Biochemist: The target is a zinc finger DksA/TraR C4-type domain-containing protein from Burkholderiales.

Target sequence: MRSLLRHRLDDLERRLLDMSQTIDVLLRESAGDSASGWTARDSVPRSRTVETALSEVRTALARFEDGSYGLCGTCGAPIEPERLASRPQVLRCRFCEQQG

Starting antibody Fv, numbered sequentially along each chain: VH: QVQLQESGAEVMKPGASVKISCKATGYTFTSYYIEWMKQRPGGGLEYIGEIYPGDGDTYYNEKFKGKATFTADTSSNTAYMQLSSLTSEDSAVYYCARRDSFYLYWGQGTTLTVSS VL: DIELTQSPATLSVTPGDSVSLSCRASQSIDFGLHWYQQKSHEPPRLLIKYALARLSGIPSRFSGSGSGTDFTLSINSVETEDFGMYFCGQDLAPPYTFGGGTKLEIK

Predicted structure:
């Protein structure tokens, strides 16, 4: 389980970086075309979402390094195993995530 | 060239079990996930789950826990999916695929027919 | 789970027509959507990755657009070889999911 979760986090980080790089190239090509109305700034909201996802993954990986992986960042309780199985990058338990 | 060769079509009775194989060539078998998908006639694709042959770790879609079991044999570069307690709902084409980032190299598909 | 809803279920067209296929995600997946073509008795073939990026060797009549939750695959001037099934898929969050498909058939 922990070995697979680490592999999935590493894989997810690589895929998020690949997506970010691919989209950045396409948006730069669009930004050079003033007639189309597409610009890099018009796409900023989508970049923010990817950056947030990447930050979550990197935080989870750092927790593997310091031994705290699997603990809720808010309350310190163990994160539900089924949450980690489906979303290894989650940083908070279900209860704390619902409280905002 | 990356190739995935699946085992041949199967006709099974309800209640039986079946093991579908996926032989990999053209790459380092232990370095990439093998994913399994189900496709019913006229239906969409369903992700069953995956295995990492390098360490044997698995992930199963909750819908298929208890139905599907993955194994891998690194000496023969072959991944396996066993489907247990077969019902007519298990009749489908089953694909294995190797993931390389967002790109999938697909096997040719294995047709499973479960009939009484 | 991230649900992908494709519409329409079937498009009946004549070669030369232009069409648009829709895929809607139940929550934002940014650009993490892929488009596939599937012919009878064959595995899916990736056409467009990350909603927008056409793969090498895919004809320029295929294009993708959208981000977030609403995505479109466009085929300008459909050719006879284009008939078949089209799926969207996401592999950003497990379990990975696919849309139900759009059948593109000859009128």
């Amino acid at each position: 389980m922990r070995s697979l979760l680490r592999h999935r986090l590493d894989d997810l980080e690589r895929r998020l970086l690949d997506m970010s790089q691919t989209i950045d190239v396409l948006l730069r090509e669009s930004a050079g075309d003033s007639a189309s109305g597409w610009t890099a700034r018009d796409s900023v909201p989508r970049s923010r979402t990817v950056e947030t996802a990447l930050s979550e993954v990197r935080t989870a990986l750092a927790r593997f390094e310091d031994g705290s992986y699997g603990l809720c960042g808010t309350c310190g309780a163990p994160i539900e195993p089924e949450r980690l199985a489906s979303r290894p990058q989650v940083l908070r338990c279900r209860f704390c995530e619902q409280q905002g | 060239q990356v190739q995935l060769q699946e085992s041949g079509a199967e006709v099974m009775k309800p209640g039986a079990s079946v093991k579908i194989s996926c032989k990999a060539t053209g790459y380092t078998f232990t370095s990439y996930y093998i994913e399994w998908m189900k496709q019913r006639p006229g239906g969409g694709l369903e992700y069953i789950g995956e295995i990492y042959p390098g360490d044997g770790d698995t992930y199963y879609n909750e819908k298929f826990k208890g139905k599907a079991t993955f194994t891998a044999d690194t000496s023969s570069n072959t991944a396996y999916m066993q489907l247990s307690s077969l019902t007519s709902e298990d009749s489908a084409v089953y694909y294995c695929a190797r993931r390389d980032s967002f790109y999938l190299y697909w096997g040719q598909g294995t047709t499973l027919t479960v009939s009484s | 789970d991230i649900e992908l809803t494709q519409s329409p279920a079937t498009l009946s067209v004549t070669p030369g027509d232009s069409v648009s296929l829709s895929c809607r995600a139940s929550q934002s997946i940014d650009f993490g959507l892929h488009w596939y073509q599937q012919k009878s008795h064959e595995p899916p073939r990736l056409l467009i990755k990350y909603a927008l990026a056409r793969l090498s060797g895919i004809p320029s009549r295929f294009s993708g657009s959208g981000s977030g939750t609403d995505f479109t695959l466009s085929i300008n001037s459909v050719e006879t070889e284009d008939f078949g099934m089209y799926f969207c898929g996401q592999d950003l969050a497990p379990p990975y999911t696919f849309g139900g498909g759009t059948k593109l058939e000859i009128k």

Structural biologist: Every structure and outcome here is a computed prediction, with no binding measurements behind it.

Biochemist: What happens with VL Phe31 to Leu and VL Pro94 to Leu?

Structural biologist: Predicted binding is essentially unchanged, so the starting design remains the reference. VL Leu31 keeps the ring's contacts with the target's Met19 and Ile23 and adds Pro45. VL Leu94 still meets target Arg8 and also reaches Ser86. Offsetting these gains, perhaps, VL Asp30 lets go of target Val50.

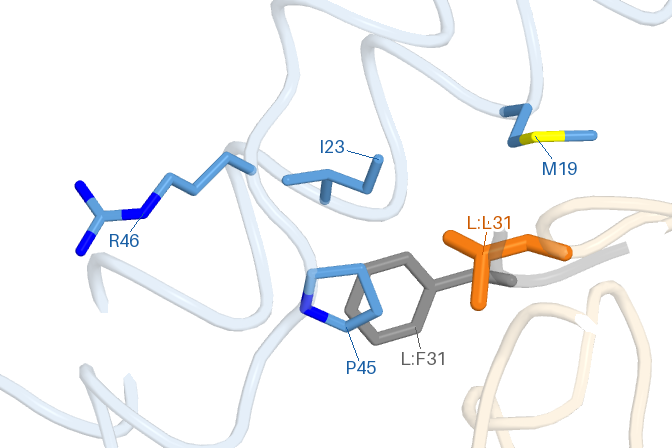
VL Phe31 to Leu near target Met19, Ile23 and Pro45, with the old side chain gray, the new one orange and target residues blue. These views use one predicted model apiece and draw its polar contacts as dashes; a bond that most other predictions lack is treated as absent in the text.

Biochemist: And VH Ser101 to Asn with VL Ala93 to Asp?

Structural biologist: Predicted affinity is higher, and this becomes the reference. In CDR-H3, the serine only grazes the target, whereas the longer asparagine hydrogen-bonds to its Arg14. In CDR-L3, the alanine has no steady partner, while aspartate forms a salt bridge with target Arg87. Either could outweigh the hydrogen bonds lost elsewhere on VH.

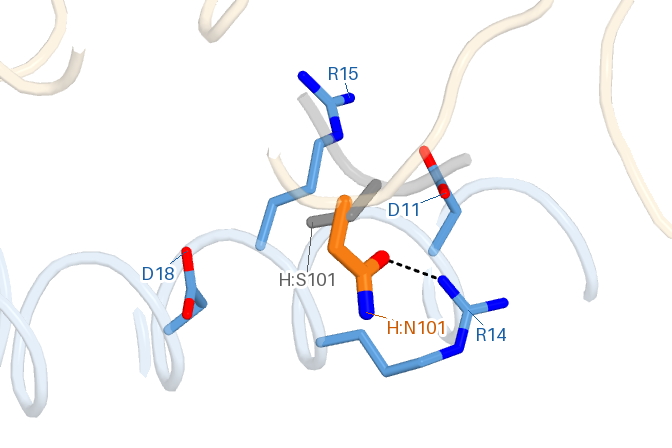
VH Ser101 to Asn beside target Arg14, Arg15 and Asp18.

Biochemist: How about VH Tyr52 to Leu and VH Phe102 to His?

Structural biologist: That is a poorer predicted binder. VH Leu52 still rests against the target's His7, and VH His102 swaps packing on target Asp18 for a hydrogen bond. Leucine may cover the histidine less well than a flat ring, and VL Phe31 also loses target Met19.

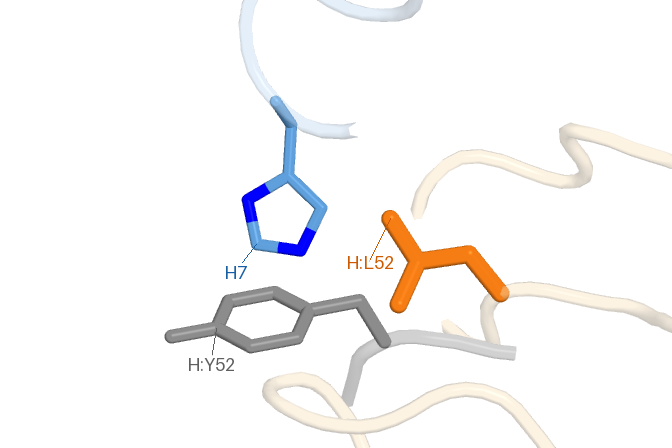
VH Tyr52 to Leu next to target His7.

Biochemist: What do VL Gly32 to Ala and VL Leu52 to Thr do?

Structural biologist: They are predicted to be deleterious. In the reference, VL Gly32 brushes the target's Met19 and VL Leu52 lies against its Leu26. The variant cannot be placed reliably on the target, so losing that hydrophobic pairing is only a possible explanation.

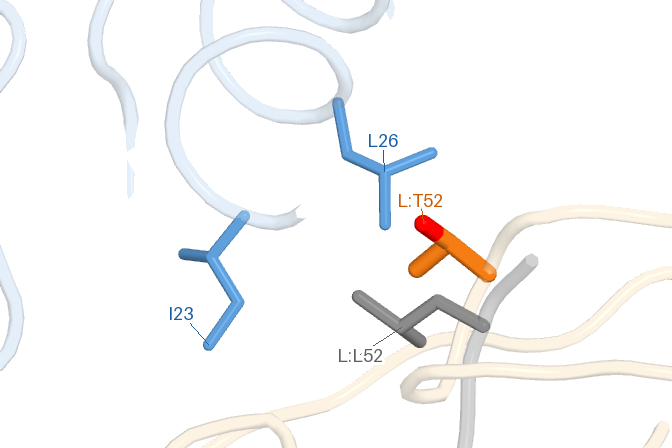
VL Leu52 to Thr with target Ile23 and Leu26.

Biochemist: Suppose VL Asp30 to Leu accompanies VL Pro94 to Leu.

Structural biologist: Predicted binding is improved, giving a new reference. VL Leu30 gives up aspartate's hydrogen bond to the target's Ser47 but stays against Thr49 and Val50, whose methyl groups should suit an uncharged neighbour. VL Leu94 contacts target Arg8 and makes a backbone-to-backbone hydrogen bond with Ser86, which proline only skims; unlike proline, leucine has a backbone NH to donate. Framework VL Ser67 also engages target Arg46.

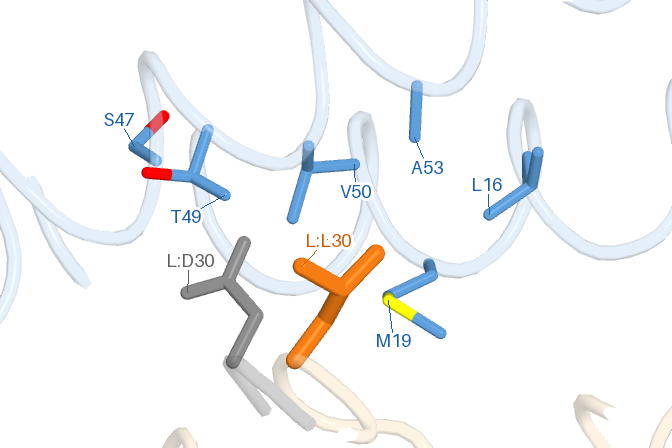
VL Asp30 to Leu near target Ser47, Thr49 and Val50.

Biochemist: What about VH Phe102 to Tyr with VL Gly32 to Ala?

Structural biologist: The pair is predicted to be beneficial and is carried into the reference. Direct contacts explain little: VH Tyr102 hardly meets the target's Asp18, and VL Ala32 hardly meets its Met19, much like their predecessors. The effect may be indirect, since neighbouring VH Asn101 regains its hydrogen bond to target Arg14 and settles against Asp18.

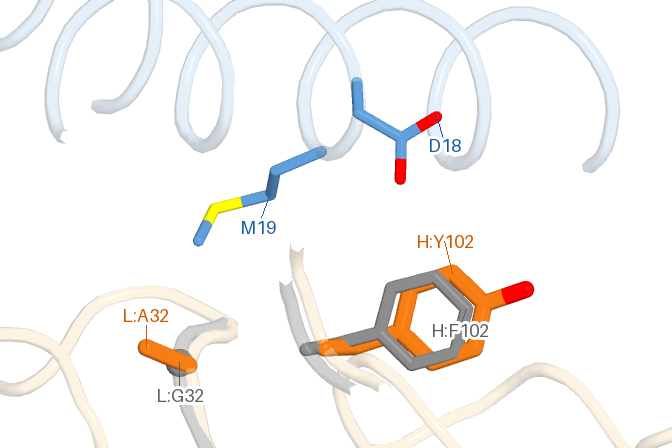
VH Phe102 to Tyr and VL Gly32 to Ala, with target Asp18 and Met19.

Biochemist: How do VL Leu30 to Tyr and VL Ala53 to Met fare?

Structural biologist: Predicted affinity is much lower. VL Tyr30 keeps the target's Thr49 and Val50 and adds its Ala53, while VL Met53 presses on target Thr22, which alanine only brushes. The added contacts don't explain the drop, though the larger side chains may fit awkwardly.

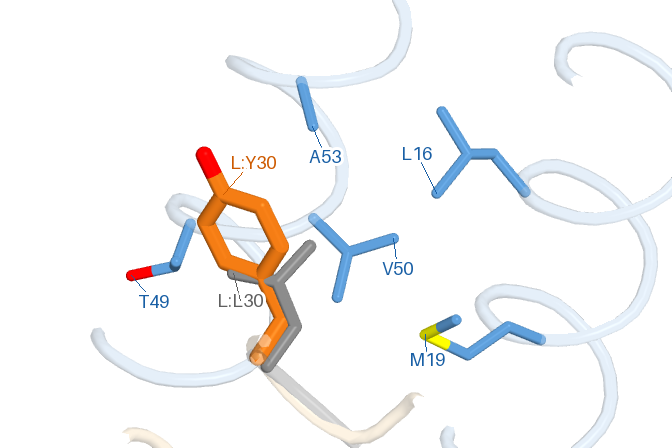
VL Leu30 to Tyr alongside target Thr49, Val50 and Ala53.

Biochemist: Take VL Leu92 to Tyr and VL Asp93 to Thr.

Structural biologist: They are predicted to be roughly neutral, and the reference stands. VL Tyr92, like the leucine, only skirts the target's Leu12 and Leu16. VL Thr93 loses the salt bridge to target Arg87, but VH Arg99 gains one to target Asp11. That and new CDR-H3 hydrogen bonds may compensate.

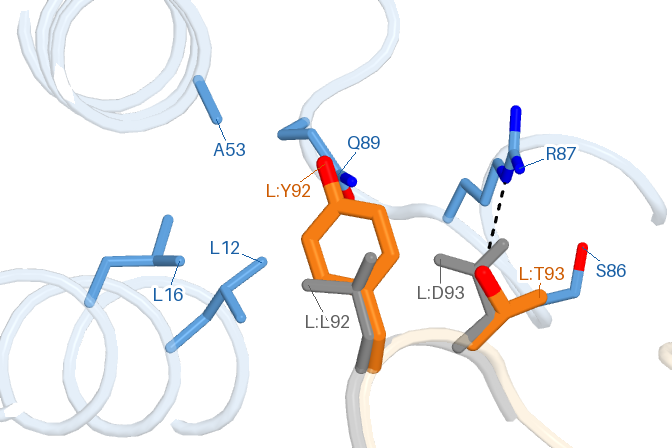
VL Leu92 to Tyr and VL Asp93 to Thr near target Leu12, Leu16 and Arg87.

Biochemist: And VL Phe31 to Asp with VL Ala53 to Thr?

Structural biologist: This is a far poorer predicted binder. VL Phe31 nestles among the target's Met19, Ile23, Arg46 and Val50. Aspartate forms a salt bridge with that arginine but loses Ile23 and Val50, and a charge probably sits badly on so greasy a patch. VL Thr53 adds contact with target Thr22 and may share the blame.

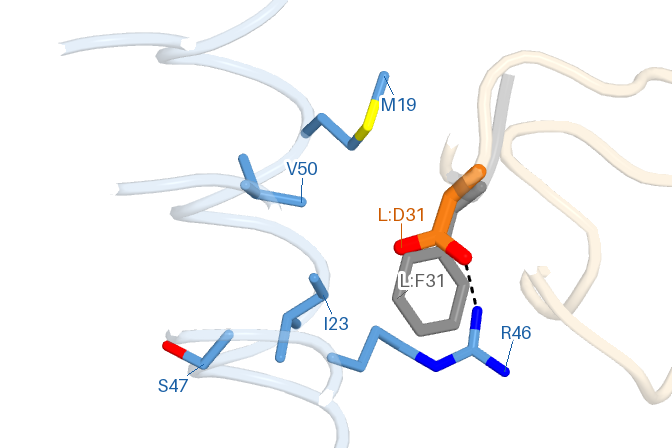
VL Phe31 to Asp among target Met19, Ile23, Arg46 and Val50.

Biochemist: What comes of VL Phe31 to Met and VL Tyr50 to Met?

Structural biologist: Predicted binding is sharply reduced. VL Met31 retains the target's Met19 and Ile23 but trades Arg46 and Val50 for Pro45. VL Tyr50 hydrogen-bonds to target Asp18 and lies across Asp18, Met19 and Thr22; methionine keeps only Met19. VH Asn101 also loses target Arg14 and Asp18. Flexible chains seem poor substitutes for these rings.

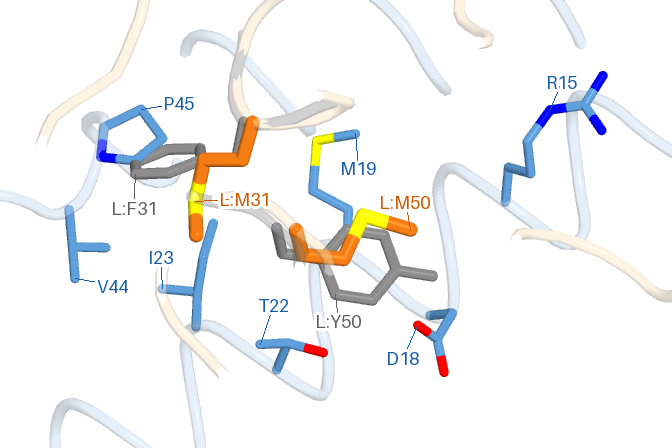
VL Phe31 to Met and VL Tyr50 to Met, with target Asp18, Met19, Thr22 and Ile23.

Biochemist: How about VH Tyr52 to Phe plus VL Phe31 to Thr?

Structural biologist: Predicted affinity is lower. VH Phe52 preserves the contact with the target's His7 without the hydroxyl. VL Thr31 abandons the whole patch around target Met19 and Ile23 and meets only Pro45, making this small, polar replacement the likelier cause.

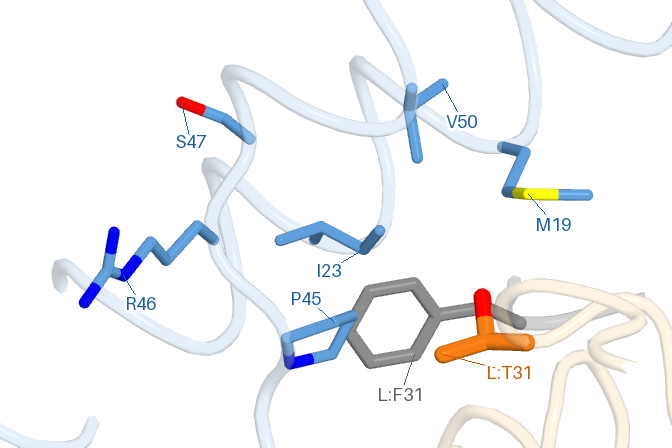
VL Phe31 to Thr near target Met19, Ile23 and Pro45.

Biochemist: What of VH Asn101 to Gly with VL Phe31 to Leu?

Structural biologist: The combination is predicted to be strongly deleterious. Lacking a side chain, VH Gly101 forfeits the hydrogen bond to the target's Arg14 and the packing against Arg15 and Asp18. VL Leu31 holds target Met19 and Ile23 but not Arg46 or Val50. Both losses could matter.

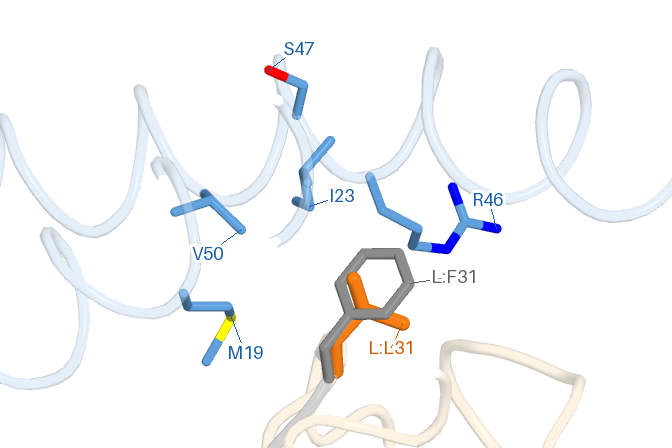
VL Phe31 to Leu with target Met19, Ile23, Arg46 and Val50.

Biochemist: And VL Leu30 back to Asp, with VL Asp93 to Gly?

Structural biologist: Predicted binding is reduced. VL Asp30 keeps the target's Thr49 but not Val50, consistent with that spot preferring a nonpolar partner. VL Gly93 loses the salt bridge to target Arg87, and adjacent VL Leu94 loses its backbone bond to target Ser86, perhaps because glycine loosens the loop.

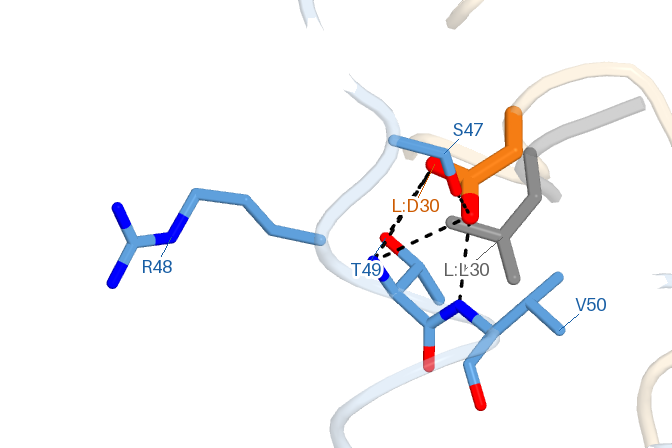
VL Leu30 to Asp near target Thr49 and Val50, with the old binder overlaid on the new pose.

Biochemist: What happens with VL Tyr50 to Arg and VL Asp93 to Asn?

Structural biologist: Predicted affinity is far lower. VL Arg50 looks well matched, with a salt bridge to the target's Asp18, a hydrogen bond to its Arg15 backbone and continued contact with Met19 and Thr22. However, VL Asn93 cannot pair charges with target Arg87, and VH Asn101 loses target Arg14. Added positive charge beside target Arg14 and Arg15 may also be unwelcome.

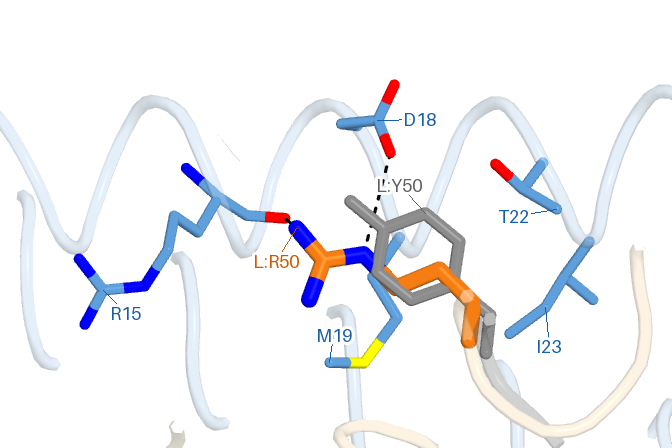
VL Tyr50 to Arg beside target Arg15, Asp18, Met19 and Thr22.

Biochemist: How do VL Leu52 to Gly and VL Asp91 to Tyr compare?

Structural biologist: They make a poorer predicted binder. VL Gly52 scarcely reaches the target's Leu26, where leucine offers a hydrophobic surface. VL Tyr91 keeps its backbone hydrogen bond to target Arg15 but cannot replace aspartate's salt bridge. VH Arg99 also slips off that arginine, so the cost may be spread across several sites.

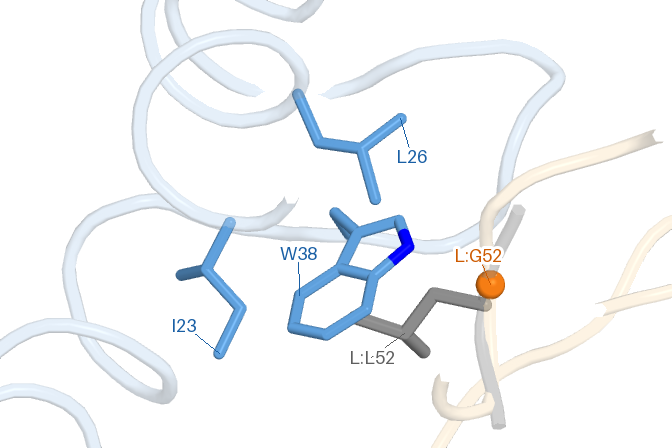
VL Leu52 to Gly near target Ile23, Leu26 and Trp38.

Biochemist: And VH Asp57 to Ser with VL Phe31 to Leu?

Structural biologist: Predicted binding is reduced here too. VH Asp57 contacts the target's Leu4 and forms a salt bridge with its Arg8; the neutral serine loses the bridge and only grazes Leu4. VH Tyr33 also leaves target Arg8, while VL Leu31 misses target Val50. Either mutation could be responsible.

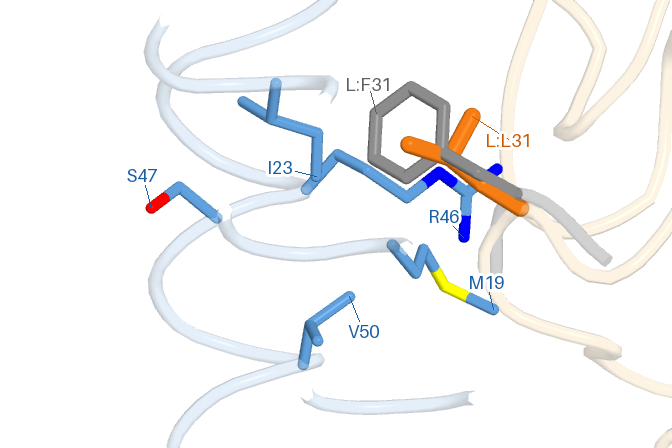
VL Phe31 to Leu among target Met19, Ile23, Arg46 and Val50.

Biochemist: Which design comes out best overall?

Structural biologist: The standing reference, a far better predicted binder than the start, although its modelled interface is only moderately certain. It carries VH Ser101 to Asn and Phe102 to Tyr, plus VL Asp30 to Leu, Gly32 to Ala, Ala93 to Asp and Pro94 to Leu.

Its sequence is: VH: QVQLQESGAEVMKPGASVKISCKATGYTFTSYYIEWMKQRPGGGLEYIGEIYPGDGDTYYNEKFKGKATFTADTSSNTAYMQLSSLTSEDSAVYYCARRDNYYLYWGQGTTLTVSS VL: DIELTQSPATLSVTPGDSVSLSCRASQSILFALHWYQQKSHEPPRLLIKYALARLSGIPSRFSGSGSGTDFTLSINSVETEDFGMYFCGQDLDLPYTFGGGTKLEIK

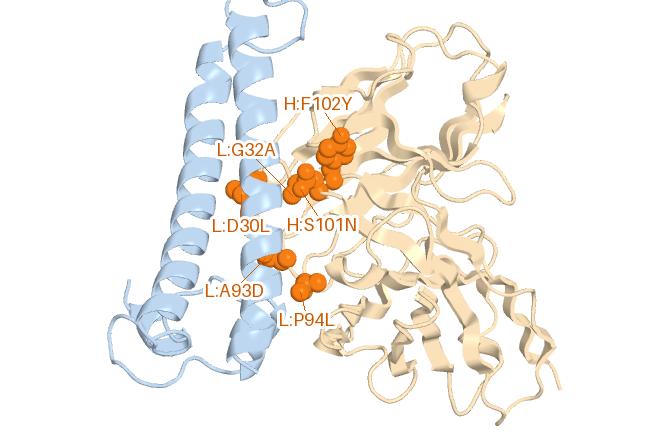
The final complex, with the target pale blue, the binder pale orange and side chains that differ from the start as orange spheres.

Biochemist: So what does this target want from a binder?

Structural biologist: The mutations come in pairs, so individual preferences are inferences. The predictions favor hydrophobic cover from the light chain: VL Phe31 over the target's Met19, Ile23 and Val50, VL Leu30 against its Thr49 and Val50, and VL Leu52 on its Leu26. VL Tyr50 supplies both a ring for target Met19 and Thr22 and a hydrogen bond to Asp18.

They also favor acidic or polar partners for the target's arginines: VH Glu50 and Asp57 for Arg8, VH Asn101 for Arg14, VL Asp91 and Tyr96 for Arg15, and VL Asp93 for Arg87, though that last bridge appears replaceable. VH Tyr52 offers a ring to target His7, and VL Leu94 offers its backbone to target Ser86.

The predictions argue against shrinking these side chains to glycine, putting small polar residues at VL 31, replacing VL Tyr50, or enlarging VL 30 and 53 together. Even a new salt bridge, at VL 31 or 50, does not rescue predicted binding in the variants that give up those rings.